# Editing a minibinder against a DUF4832 protein

A tryptophan sits in a loop at one edge of the binding site on the target, a DUF4832 domain-containing protein from Pontiella desulfatans. Beside it runs a helix carrying both basic and hydrophobic side chains, and proline-rich loops complete the surface.

Target sequence: MDSGMFNRKTWTHARKARGIECVRKMGYEFHIPQAEYHEDAGRLTISFQIENRGVAPFYHAWPIELALLSNEQTEAAPQKTNETLLHILPGAPPKGIQLGIDVSACSPGSHKILLRVPNPLPGAAPVRFANRSQDQDLAGWITLGTVQIR

Starting binder, 84 residues: HHHHHLSEEERRALRRPLKTLIDITKEFIELAEEEDDPEFKDDIKELKKLYEESKDVLKKNEINLDILQKLNSFTKSTILKILN

This is the structural model for those sequences.
């Protein structure tokens, strides 16, 4: 399709789409392929792995946050950790992380285990993960699993 | 310690990301050259220079985070500038 009339229209939209696709392929892509957790005496231990399936590292030291969400809650109370995405390089094997959080004040019952990396800029959305559970139980969070608190 | 120093394992892991960025950059350079817009001629010239430098880094296995970030940032900003 090389007529002059269609050539300009095709060039603008088609080339723009190809250029936008190039930009889309240049990002990071964080994924947690595996998580395990164990509750004992008011303490929840969470072990998970993080990988970067993209082509760009993450250059910010934004803390990973964890939370528990009961079926009746619509908001989470984040617990800030000392872990970040800085060391999750693209192409590297998944990095294992183990964290403990205090659940002694949680009501008995089923709780979702949530993880996010908030953006410190006011109003900005947290880092989006490639996990299928992104936004599943609470917007801006991934769900790692469900635990019974006694 | 200096965040510029990569272990050999980390350097090896970054080969695929760098090659992918080089390939994406090449694809965009070809797209832009088909357009041959004189307004962006210098932009594409600078992108080609970085593209060639990045290929040399990959060939010599001298990969570091700085070249990866530079190629990624410059290619992305150049694409966005040209496309609006």
């Amino acid at each position: 399709m090389d007529s002059g009339m269609f050539n300009r229209k095709t060039w603008t939209h088609a080339r723009k789409a190809r250029g936008i696709e190039c930009v889309r392929k240049m990002g990071y892509e964080f994924h947690i392929p595996q998580a395990e957790y164990h509750e004992d005496a008011g303490r929840l231990t969470i072990s998970f792995q993080i990988e970067n399936r993209g082509v760009a590292p993450f250059y910010h030291a934004w803390p990973i946050e964890l939370a528990l969400l009961s079926n009746e809650q619509t908001e989470a109370a984040p617990q800030k950790t000392n872990e970040t995405l800085l060391h999750i390089l693209p192409g590297a094997p998944p990095k294992g992380i183990q964290l403990g959080i205090d659940v002694s004040a949680c009501s008995p019952g089923s709780h979702k285990i949530l993880l996010r990396v908030p953006n410190p800029l006011p109003g900005a959305a947290p880092v989006r993960f490639a996990n299928r559970s992104q936004d599943q139980d609470l917007a801006g969070w991934i769900t790692l699993g469900t635990v019974q608190i006694r | 310690h200096h965040h510029h120093h990569l272990s050999e394992e980390e350097r090896r892991a970054l080969r695929r990301p760098l090659k992918t960025l080089i390939d994406i950059t090449k694809e965009f350079i070809e797209l832009a050259e088909e357009e041959d817009d004189p307004e962006f001629k210098d932009d594409i010239k600078e992108l080609k220079k970085l593209y060639e430098e990045s290929k040399d880094v990959l060939k010599k296995n001298e990969i570091n985070l700085d070249i990866l970030q530079k190629l990624n940032s410059f290619t992305k900003s150049t694409i966005l500038k040209i496309l609006n």

The binder meets this site with its first and third helices. All structures and binding outcomes here are computed predictions, not measurements.

## Trial 1: p.Thr75Arg

Problem: Before I put p.Thr75Arg on the order sheet, does it hurt predicted binding?

Solution: Yes, predicted binding suffers greatly. In binder helix 3, Thr75 rests against target Met26. Arginine also reaches target Val23 and Gly27, but binder Asn72 loses its hydrogen bond to the target backbone. A long, charged side chain probably suits this hydrophobic patch poorly, and the starting design stays.

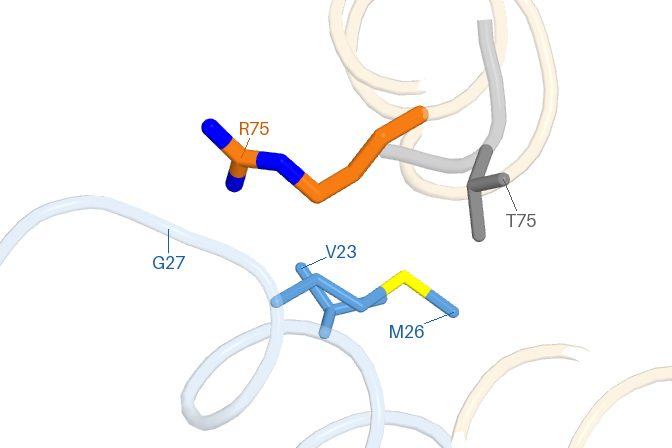
Edit p.Thr75Arg near target Val23, Met26 and Gly27, with the old binder overlaid on the new pose (old side chain gray, new orange, target blue). These views use one predicted model apiece and draw its polar contacts as dashes; the text goes by what most predictions agree on, which may be fewer bonds.

## Trial 2: p.Leu68Tyr

Problem: Is the p.Leu68Tyr variant predicted to bind more tightly than the best design so far?

Solution: Yes, it is, and the edit is kept. In binder helix 3, leucine touches target Pro57. Tyrosine retains that contact, leans on target Val55 and hydrogen-bonds to its backbone. Pairing with an exposed loop backbone plausibly helps in this version of the interface.

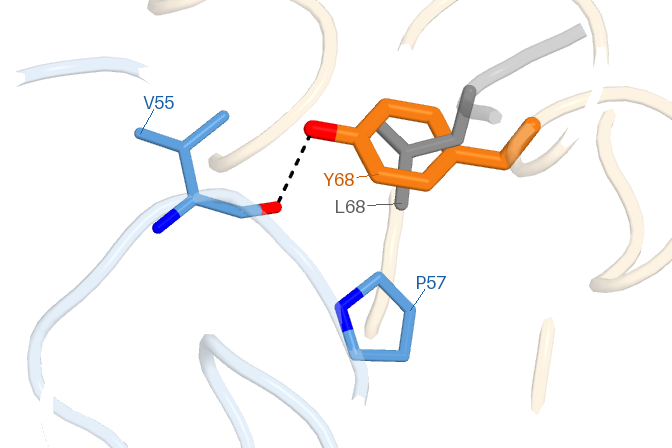
Edit p.Leu68Tyr beside target Val55 and Pro57.

## Trial 3: p.Glu27Ile+p.Phe40Pro+p.Lys76Tyr

Problem: Could you check whether these edits give the target a stronger partner?

Solution: No, a much weaker one is predicted, so they are dropped. The binder shifts, losing Glu27's salt bridges to target Arg18 and Lys25, Phe40's contact with target Trp11, and Lys76's with target Met26. Proline may also disturb helix 2, but no single edit can be blamed.

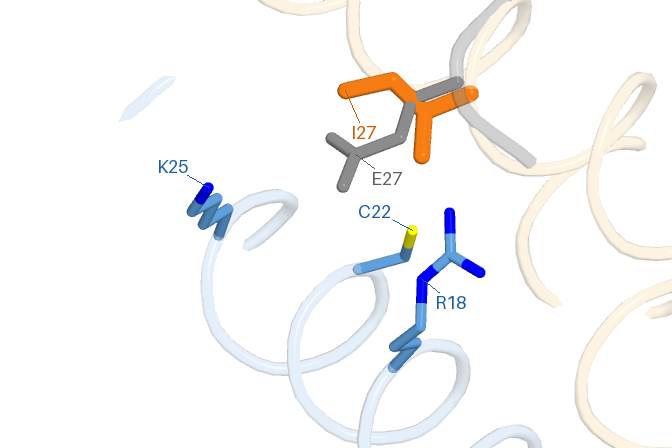
Edit p.Glu27Ile beside target Arg18, Cys22 and Lys25.

## Trial 4: p.Asp37Glu+p.Tyr68Leu+p.Gln69Ile

Problem: In which direction does this combination push predicted binding?

Solution: Nowhere much, so it is not kept. Binder Glu37 gains a salt bridge to target Arg15, and Ile69 adds contact with target Pro57, while Leu68 gives up the hydrogen bond to target Val55. The gains and losses may cancel.

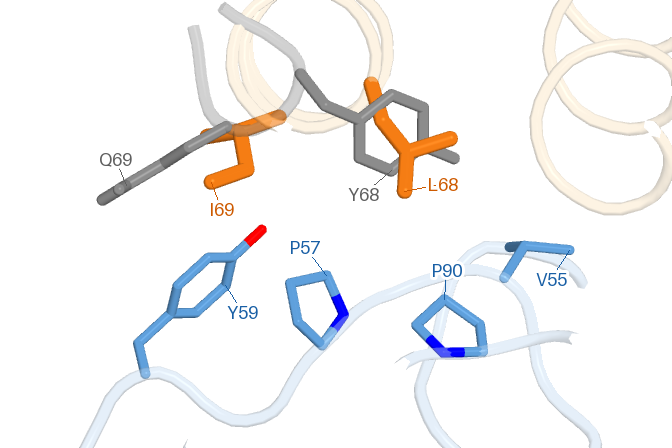
Edits p.Tyr68Leu+p.Gln69Ile beside target Val55, Pro57, Tyr59 and Pro90.

## Trial 5: p.Glu27Leu+p.Leu31Ala+p.Tyr68Phe

Problem: Do these edits reduce the binder's affinity for the target?

Solution: Yes, predicted affinity falls sharply, and they are discarded. The binder settles differently: Leu27 cannot form glutamate's salt bridges, Ala31 leaves target Arg15 and Arg18 for target Phe6, and Phe68 has no hydroxyl to offer target Val55. Any of these could contribute.

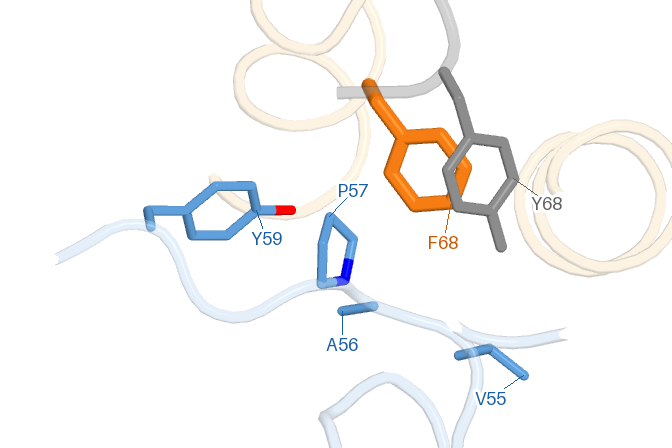
Edit p.Tyr68Phe beside target Val55, Ala56, Pro57 and Tyr59.

## Trial 6: p.Leu14Met+p.Tyr68His+p.Thr75Val

Problem: Before I order this variant, do its edits hurt binding?

Solution: Yes, modelled binding suffers badly, so none is kept. Binder His68 preserves the bond to target Val55 and adds one to target Tyr59, Met14 touches more of the target's loops, and Val75 still meets target Met26. These local contacts do not explain the drop, though binder Phe28 and Leu31 lose some packing against the target helix.

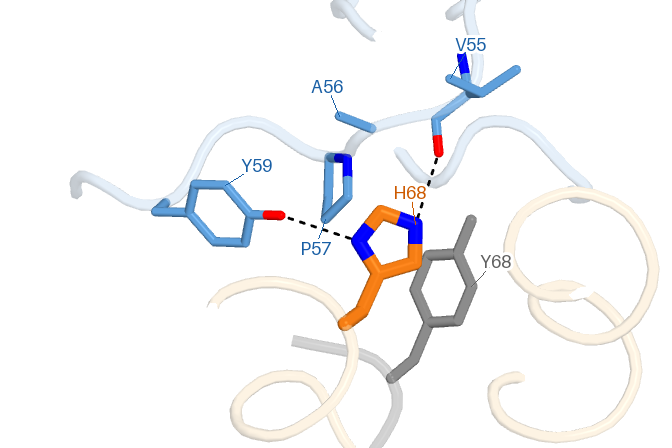
Edit p.Tyr68His beside target Val55, Ala56, Pro57 and Tyr59.

## Trial 7: p.Phe28Met

Problem: Does the p.Phe28Met variant bind more tightly than the best design so far?

Solution: No, predicted binding is weaker, and phenylalanine stays. From binder helix 1, its ring spans target Trp11, Gly19 and Cys22, whereas methionine reaches only the cysteine. Glycine leaves a shallow hollow on a helix, which a broad ring probably fills better than a flexible chain.

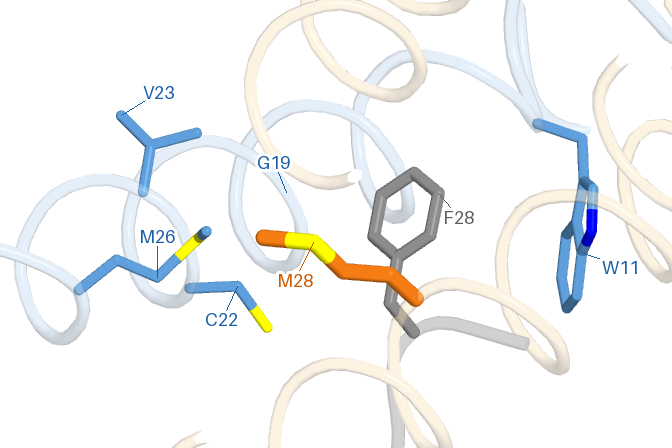
Edit p.Phe28Met beside target Trp11, Gly19 and Cys22.

## Trial 8: p.Glu8Asp+p.Tyr68Leu+p.Ser73Val

Problem: If you have time, could you check whether this set makes a stronger partner?

Solution: No, it makes a weaker one in the prediction and is set aside. Binder Leu68 touches target Pro57 but loses the bond to target Val55. Binder Asp8 and Val73 make no lasting target contact, though both residue types are relatively poor helix formers and might act indirectly.

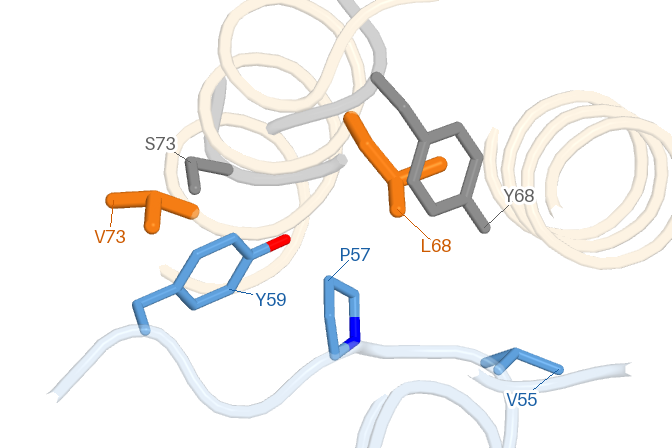
Edits p.Tyr68Leu+p.Ser73Val near target Val55, Pro57 and Tyr59.

## Trial 9: p.Pro17Val+p.Ile79Lys+p.Leu83Lys

Problem: Which way do these edits push predicted binding?

Solution: Steeply downward, and they are dropped. No reliable bound arrangement emerges, so the new contacts are unknown. Beforehand, binder Pro17 meets target Pro90, Ile79 grazes target Val23 and Met26, and Leu83 nestles among target Trp11, Lys16, Gly19 and Ile20. Lysines may be unwelcome on this greasy, already basic helix.

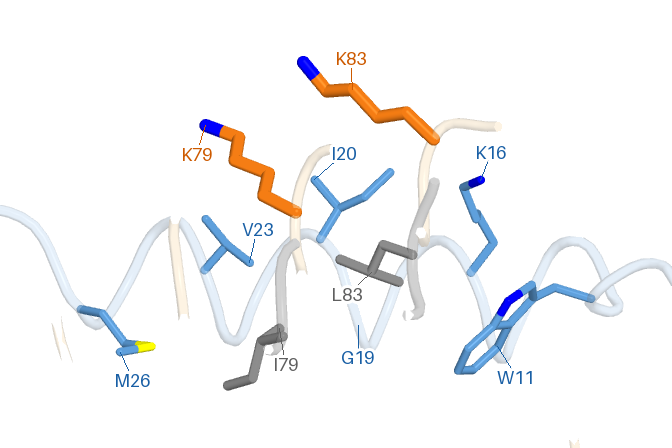
Edits p.Ile79Lys+p.Leu83Lys overlaid on the earlier pose, near target Trp11, Lys16, Ile20 and Val23.

## Trial 10: p.Leu14Phe+p.Glu34Asp+p.Leu83Lys

Problem: Does this combination reduce affinity for the target?

Solution: Yes, expected affinity drops greatly, and nothing is kept. The variant cannot be placed with confidence. In the unedited binder, Leu14 touches target Pro90 and Glu34 brushes target Arg15. Swapping the binder's well-packed Leu83 for lysine is shared with the previous trial, which makes it a suspect without isolating it.

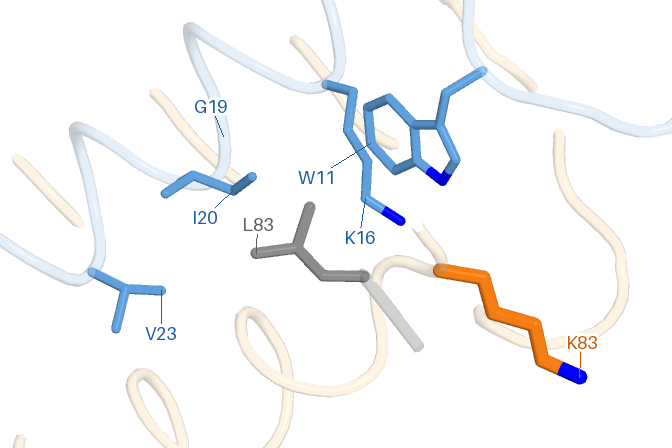
Edit p.Leu83Lys overlaid on the earlier pose, near target Trp11, Lys16, Gly19 and Ile20.

## Trial 11: p.Ala13Gly+p.Asp37Ile+p.Gln69Ile

Problem: Before these go on the order sheet, do they hurt binding?

Solution: No, they are predicted to help, and all are carried forward. In a binder loop, Ile37 lies against target Lys9, Thr10 and Trp11, where aspartate had no stable contact, and nearby binder Glu35 gains hydrogen bonds to target Thr12. Binder Gly13 loses alanine's contact with target Ala92, while Ile69 stays on target Tyr59. Closer engagement of the tryptophan loop may explain the gain, but the credit is shared.

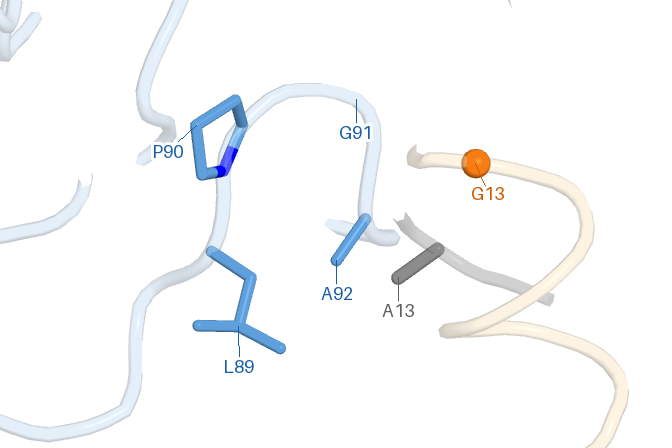
Edit p.Ala13Gly beside target Leu89, Pro90, Gly91 and Ala92.

## Trial 12: p.Pro17Ala

Problem: Does the p.Pro17Ala variant hold the target more tightly?

Solution: No, computed binding is far weaker, so proline stays. In binder helix 1, Pro17 sits against target Pro90 and Gly91. Alanine touches target Val55 and Pro90, and new hydrogen bonds appear elsewhere, so the contacts do not explain the loss. Proline's rigid ring may set a useful local shape.

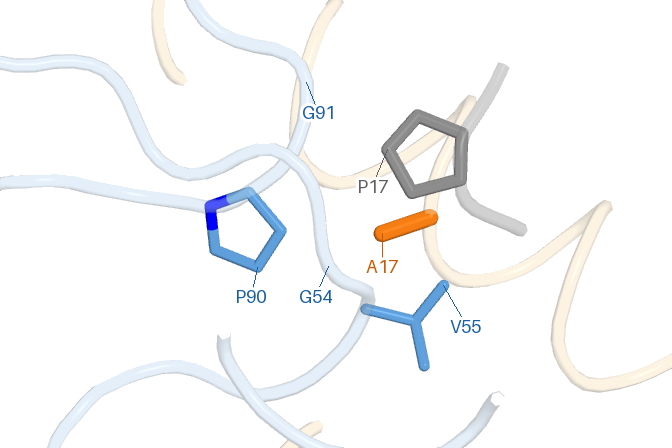
Edit p.Pro17Ala beside target Gly54, Val55, Pro90 and Gly91.

## Trial 13: p.His4Tyr+p.Leu6Ile+p.Leu31Ile

Problem: Could you check whether these edits make a stronger partner than the best design so far?

Solution: Yes, a stronger one is predicted, and all are kept. In the binder's opening loop, Tyr4 gains contact with target His87, and Ile6 settles on target Leu89, which leucine only grazed. Binder Ile31 adds target Trp11 while keeping target Arg15 and Arg18. Binder Arg16 also bonds to the backbone of target Arg53 and Gly54. Together, the edits seem to extend packing at both ends of the site.

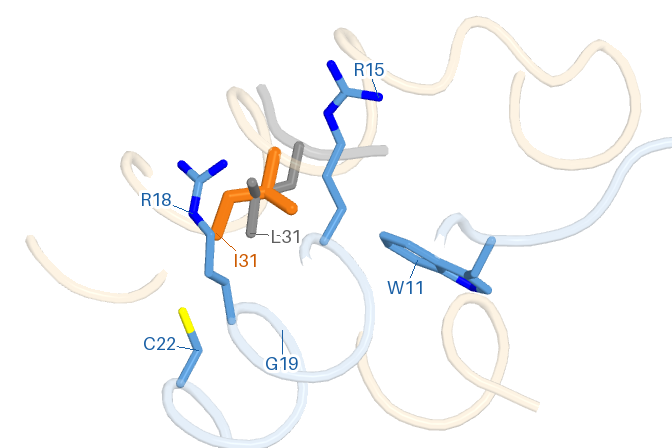
Edit p.Leu31Ile beside target Trp11, Arg15 and Arg18.

## Trial 14: p.Ile37Asn

Problem: In which direction does p.Ile37Asn push predicted binding?

Solution: It stays about level, and isoleucine remains. Binder Asn37 trades packing against target Lys9 and Thr10 for a hydrogen bond to that threonine's backbone. This loop position seems to accept either kind of contact.

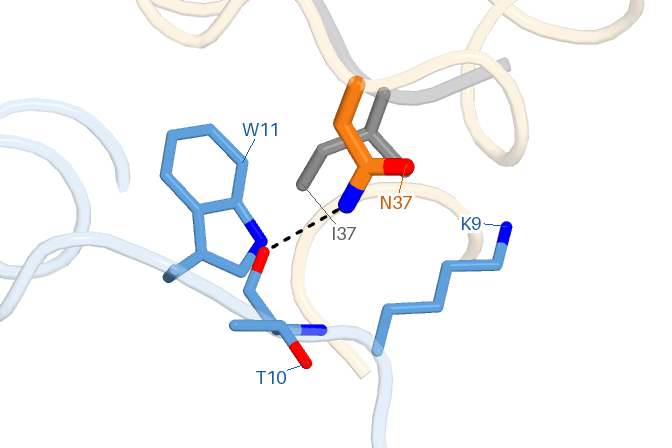
Edit p.Ile37Asn beside target Lys9, Thr10 and Trp11.

## Trial 15: p.Glu34Phe

Problem: Does p.Glu34Phe reduce the binder's affinity?

Solution: No, predicted affinity seems steady, though the edit is not adopted. Phenylalanine still lies against target Arg15 but forfeits the salt bridges to it and target Arg18. Binder Glu27 picks up the latter, perhaps compensating.

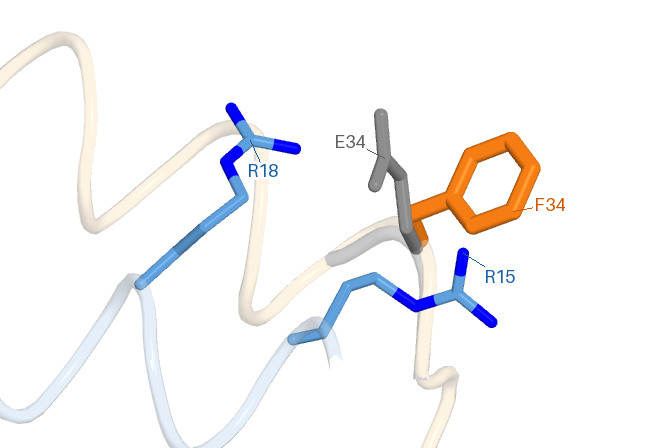
Edit p.Glu34Phe beside target Arg15 and Arg18.

## Trial 16: p.Pro17Ala+p.Ile24Thr+p.Ile37Asp

Problem: Before I order this combination, does it hurt binding?

Solution: Yes, predicted binding suffers severely, and it is rejected. There is no trustworthy complex to inspect. Polar residues replace binder Ile24, which covered target Cys22, Lys25 and Met26, and Ile37, which met target Lys9 and Thr10. Since p.Pro17Ala is very costly alone, their share is unclear.

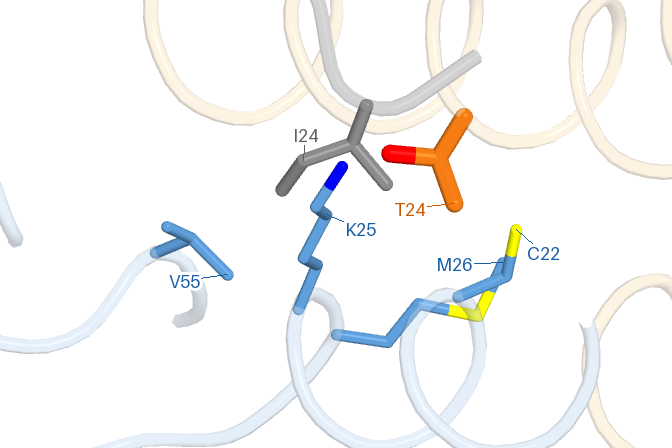
Edit p.Ile24Thr near target Cys22, Lys25, Met26 and Val55.

## Trial 17: p.Tyr4Glu+p.Glu9Tyr+p.Ile82Val

Problem: Does this variant bind more tightly than the best design so far?

Solution: No, modelled binding is much weaker, and it is dropped. Before the edits, binder Tyr4 touches target His87, Glu9 touches target Pro93, and the backbone of Ile82 hydrogen-bonds to target Trp11. The variant's placement is too uncertain to show which change matters.

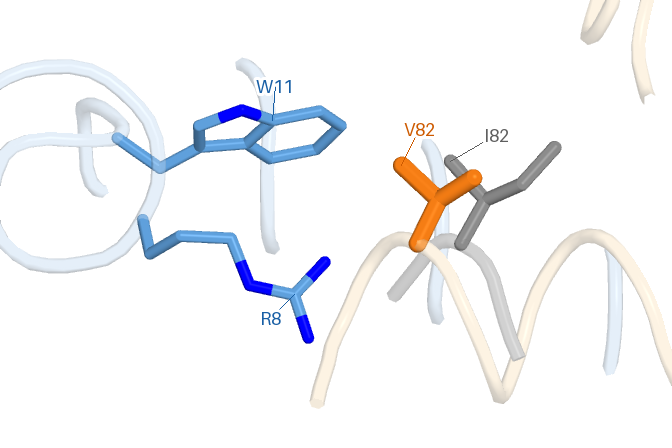
Edit p.Ile82Val near target Arg8 and Trp11.

## Trial 18: p.Glu9Phe+p.Leu21Met+p.Glu34Tyr

Problem: Would you check whether this set gives the target a stronger partner?

Solution: No, a weaker one is expected, so it is not kept. Binder Phe9 leaves target Pro93, Tyr34 loses the salt bridges to target Arg15 and Arg18, and binder Arg16 lets go of the target backbone. Binder Met21 adds contact with target Met26, apparently too little to compensate.

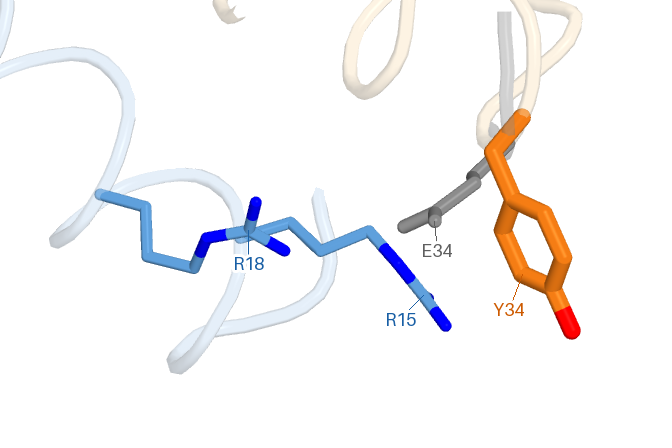
Edit p.Glu34Tyr beside target Arg15 and Arg18.

## Trial 19: p.Tyr68Leu

Problem: Which way does p.Tyr68Leu push predicted binding?

Solution: Essentially nowhere, and tyrosine stays. The hydrogen bond to target Val55 disappears, but binder Pro17, Leu21 and Ile69 gain contacts with target Val55, Met26 and Pro57, respectively. Tyrosine's earlier advantage therefore seems to depend on the surrounding interface.

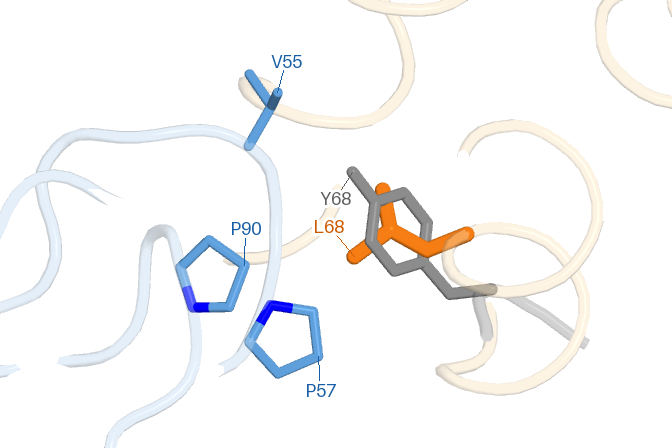
Edit p.Tyr68Leu beside target Val55, Pro57 and Pro90.

## The resulting design

The overall best comes from trial 13 and carries p.His4Tyr+p.Leu6Ile+p.Ala13Gly+p.Leu31Ile+p.Asp37Ile+p.Leu68Tyr+p.Gln69Ile. It is predicted to bind far better than the start, with a confidently modelled interface.

Final sequence: HHHYHISEEERRGLRRPLKTLIDITKEFIEIAEEEDIPEFKDDIKELKKLYEESKDVLKKNEINLDIYIKLNSFTKSTILKILN

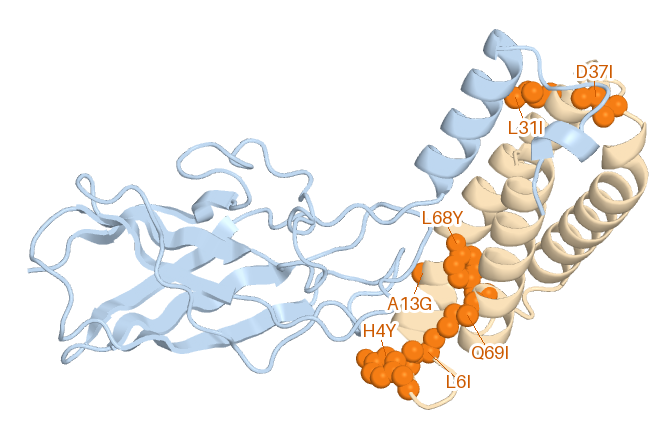
The final complex, with the target pale blue, the binder pale orange and the changed side chains as orange spheres.

## What this target wants

The predictions favor a largely hydrophobic face against target Trp11, Gly19, Cys22, Val23 and Met26. On the binder, that means an aromatic ring at 28, aliphatic side chains at 24, 31, 79, 80 and 83, and a compact threonine at 75. Binder glutamates at 27 and 35 complement the target helix's basic flank, while the one at 34 is replaceable.

Against the target's loops, the predictions strongly favor binder Pro17 over alanine. They also favor the combinations that bring binder Tyr4 and Ile6 to target His87 and Leu89, and binder Ile37 to the tryptophan loop, where asparagine does about as well. Binder Tyr68 helps early, but leucine matches it in the final setting.

The edits to avoid on their own evidence are p.Thr75Arg, p.Pro17Ala and p.Phe28Met. Lysine at binder position 83 and loss of binder Glu27 also look risky, although both appear only alongside other edits.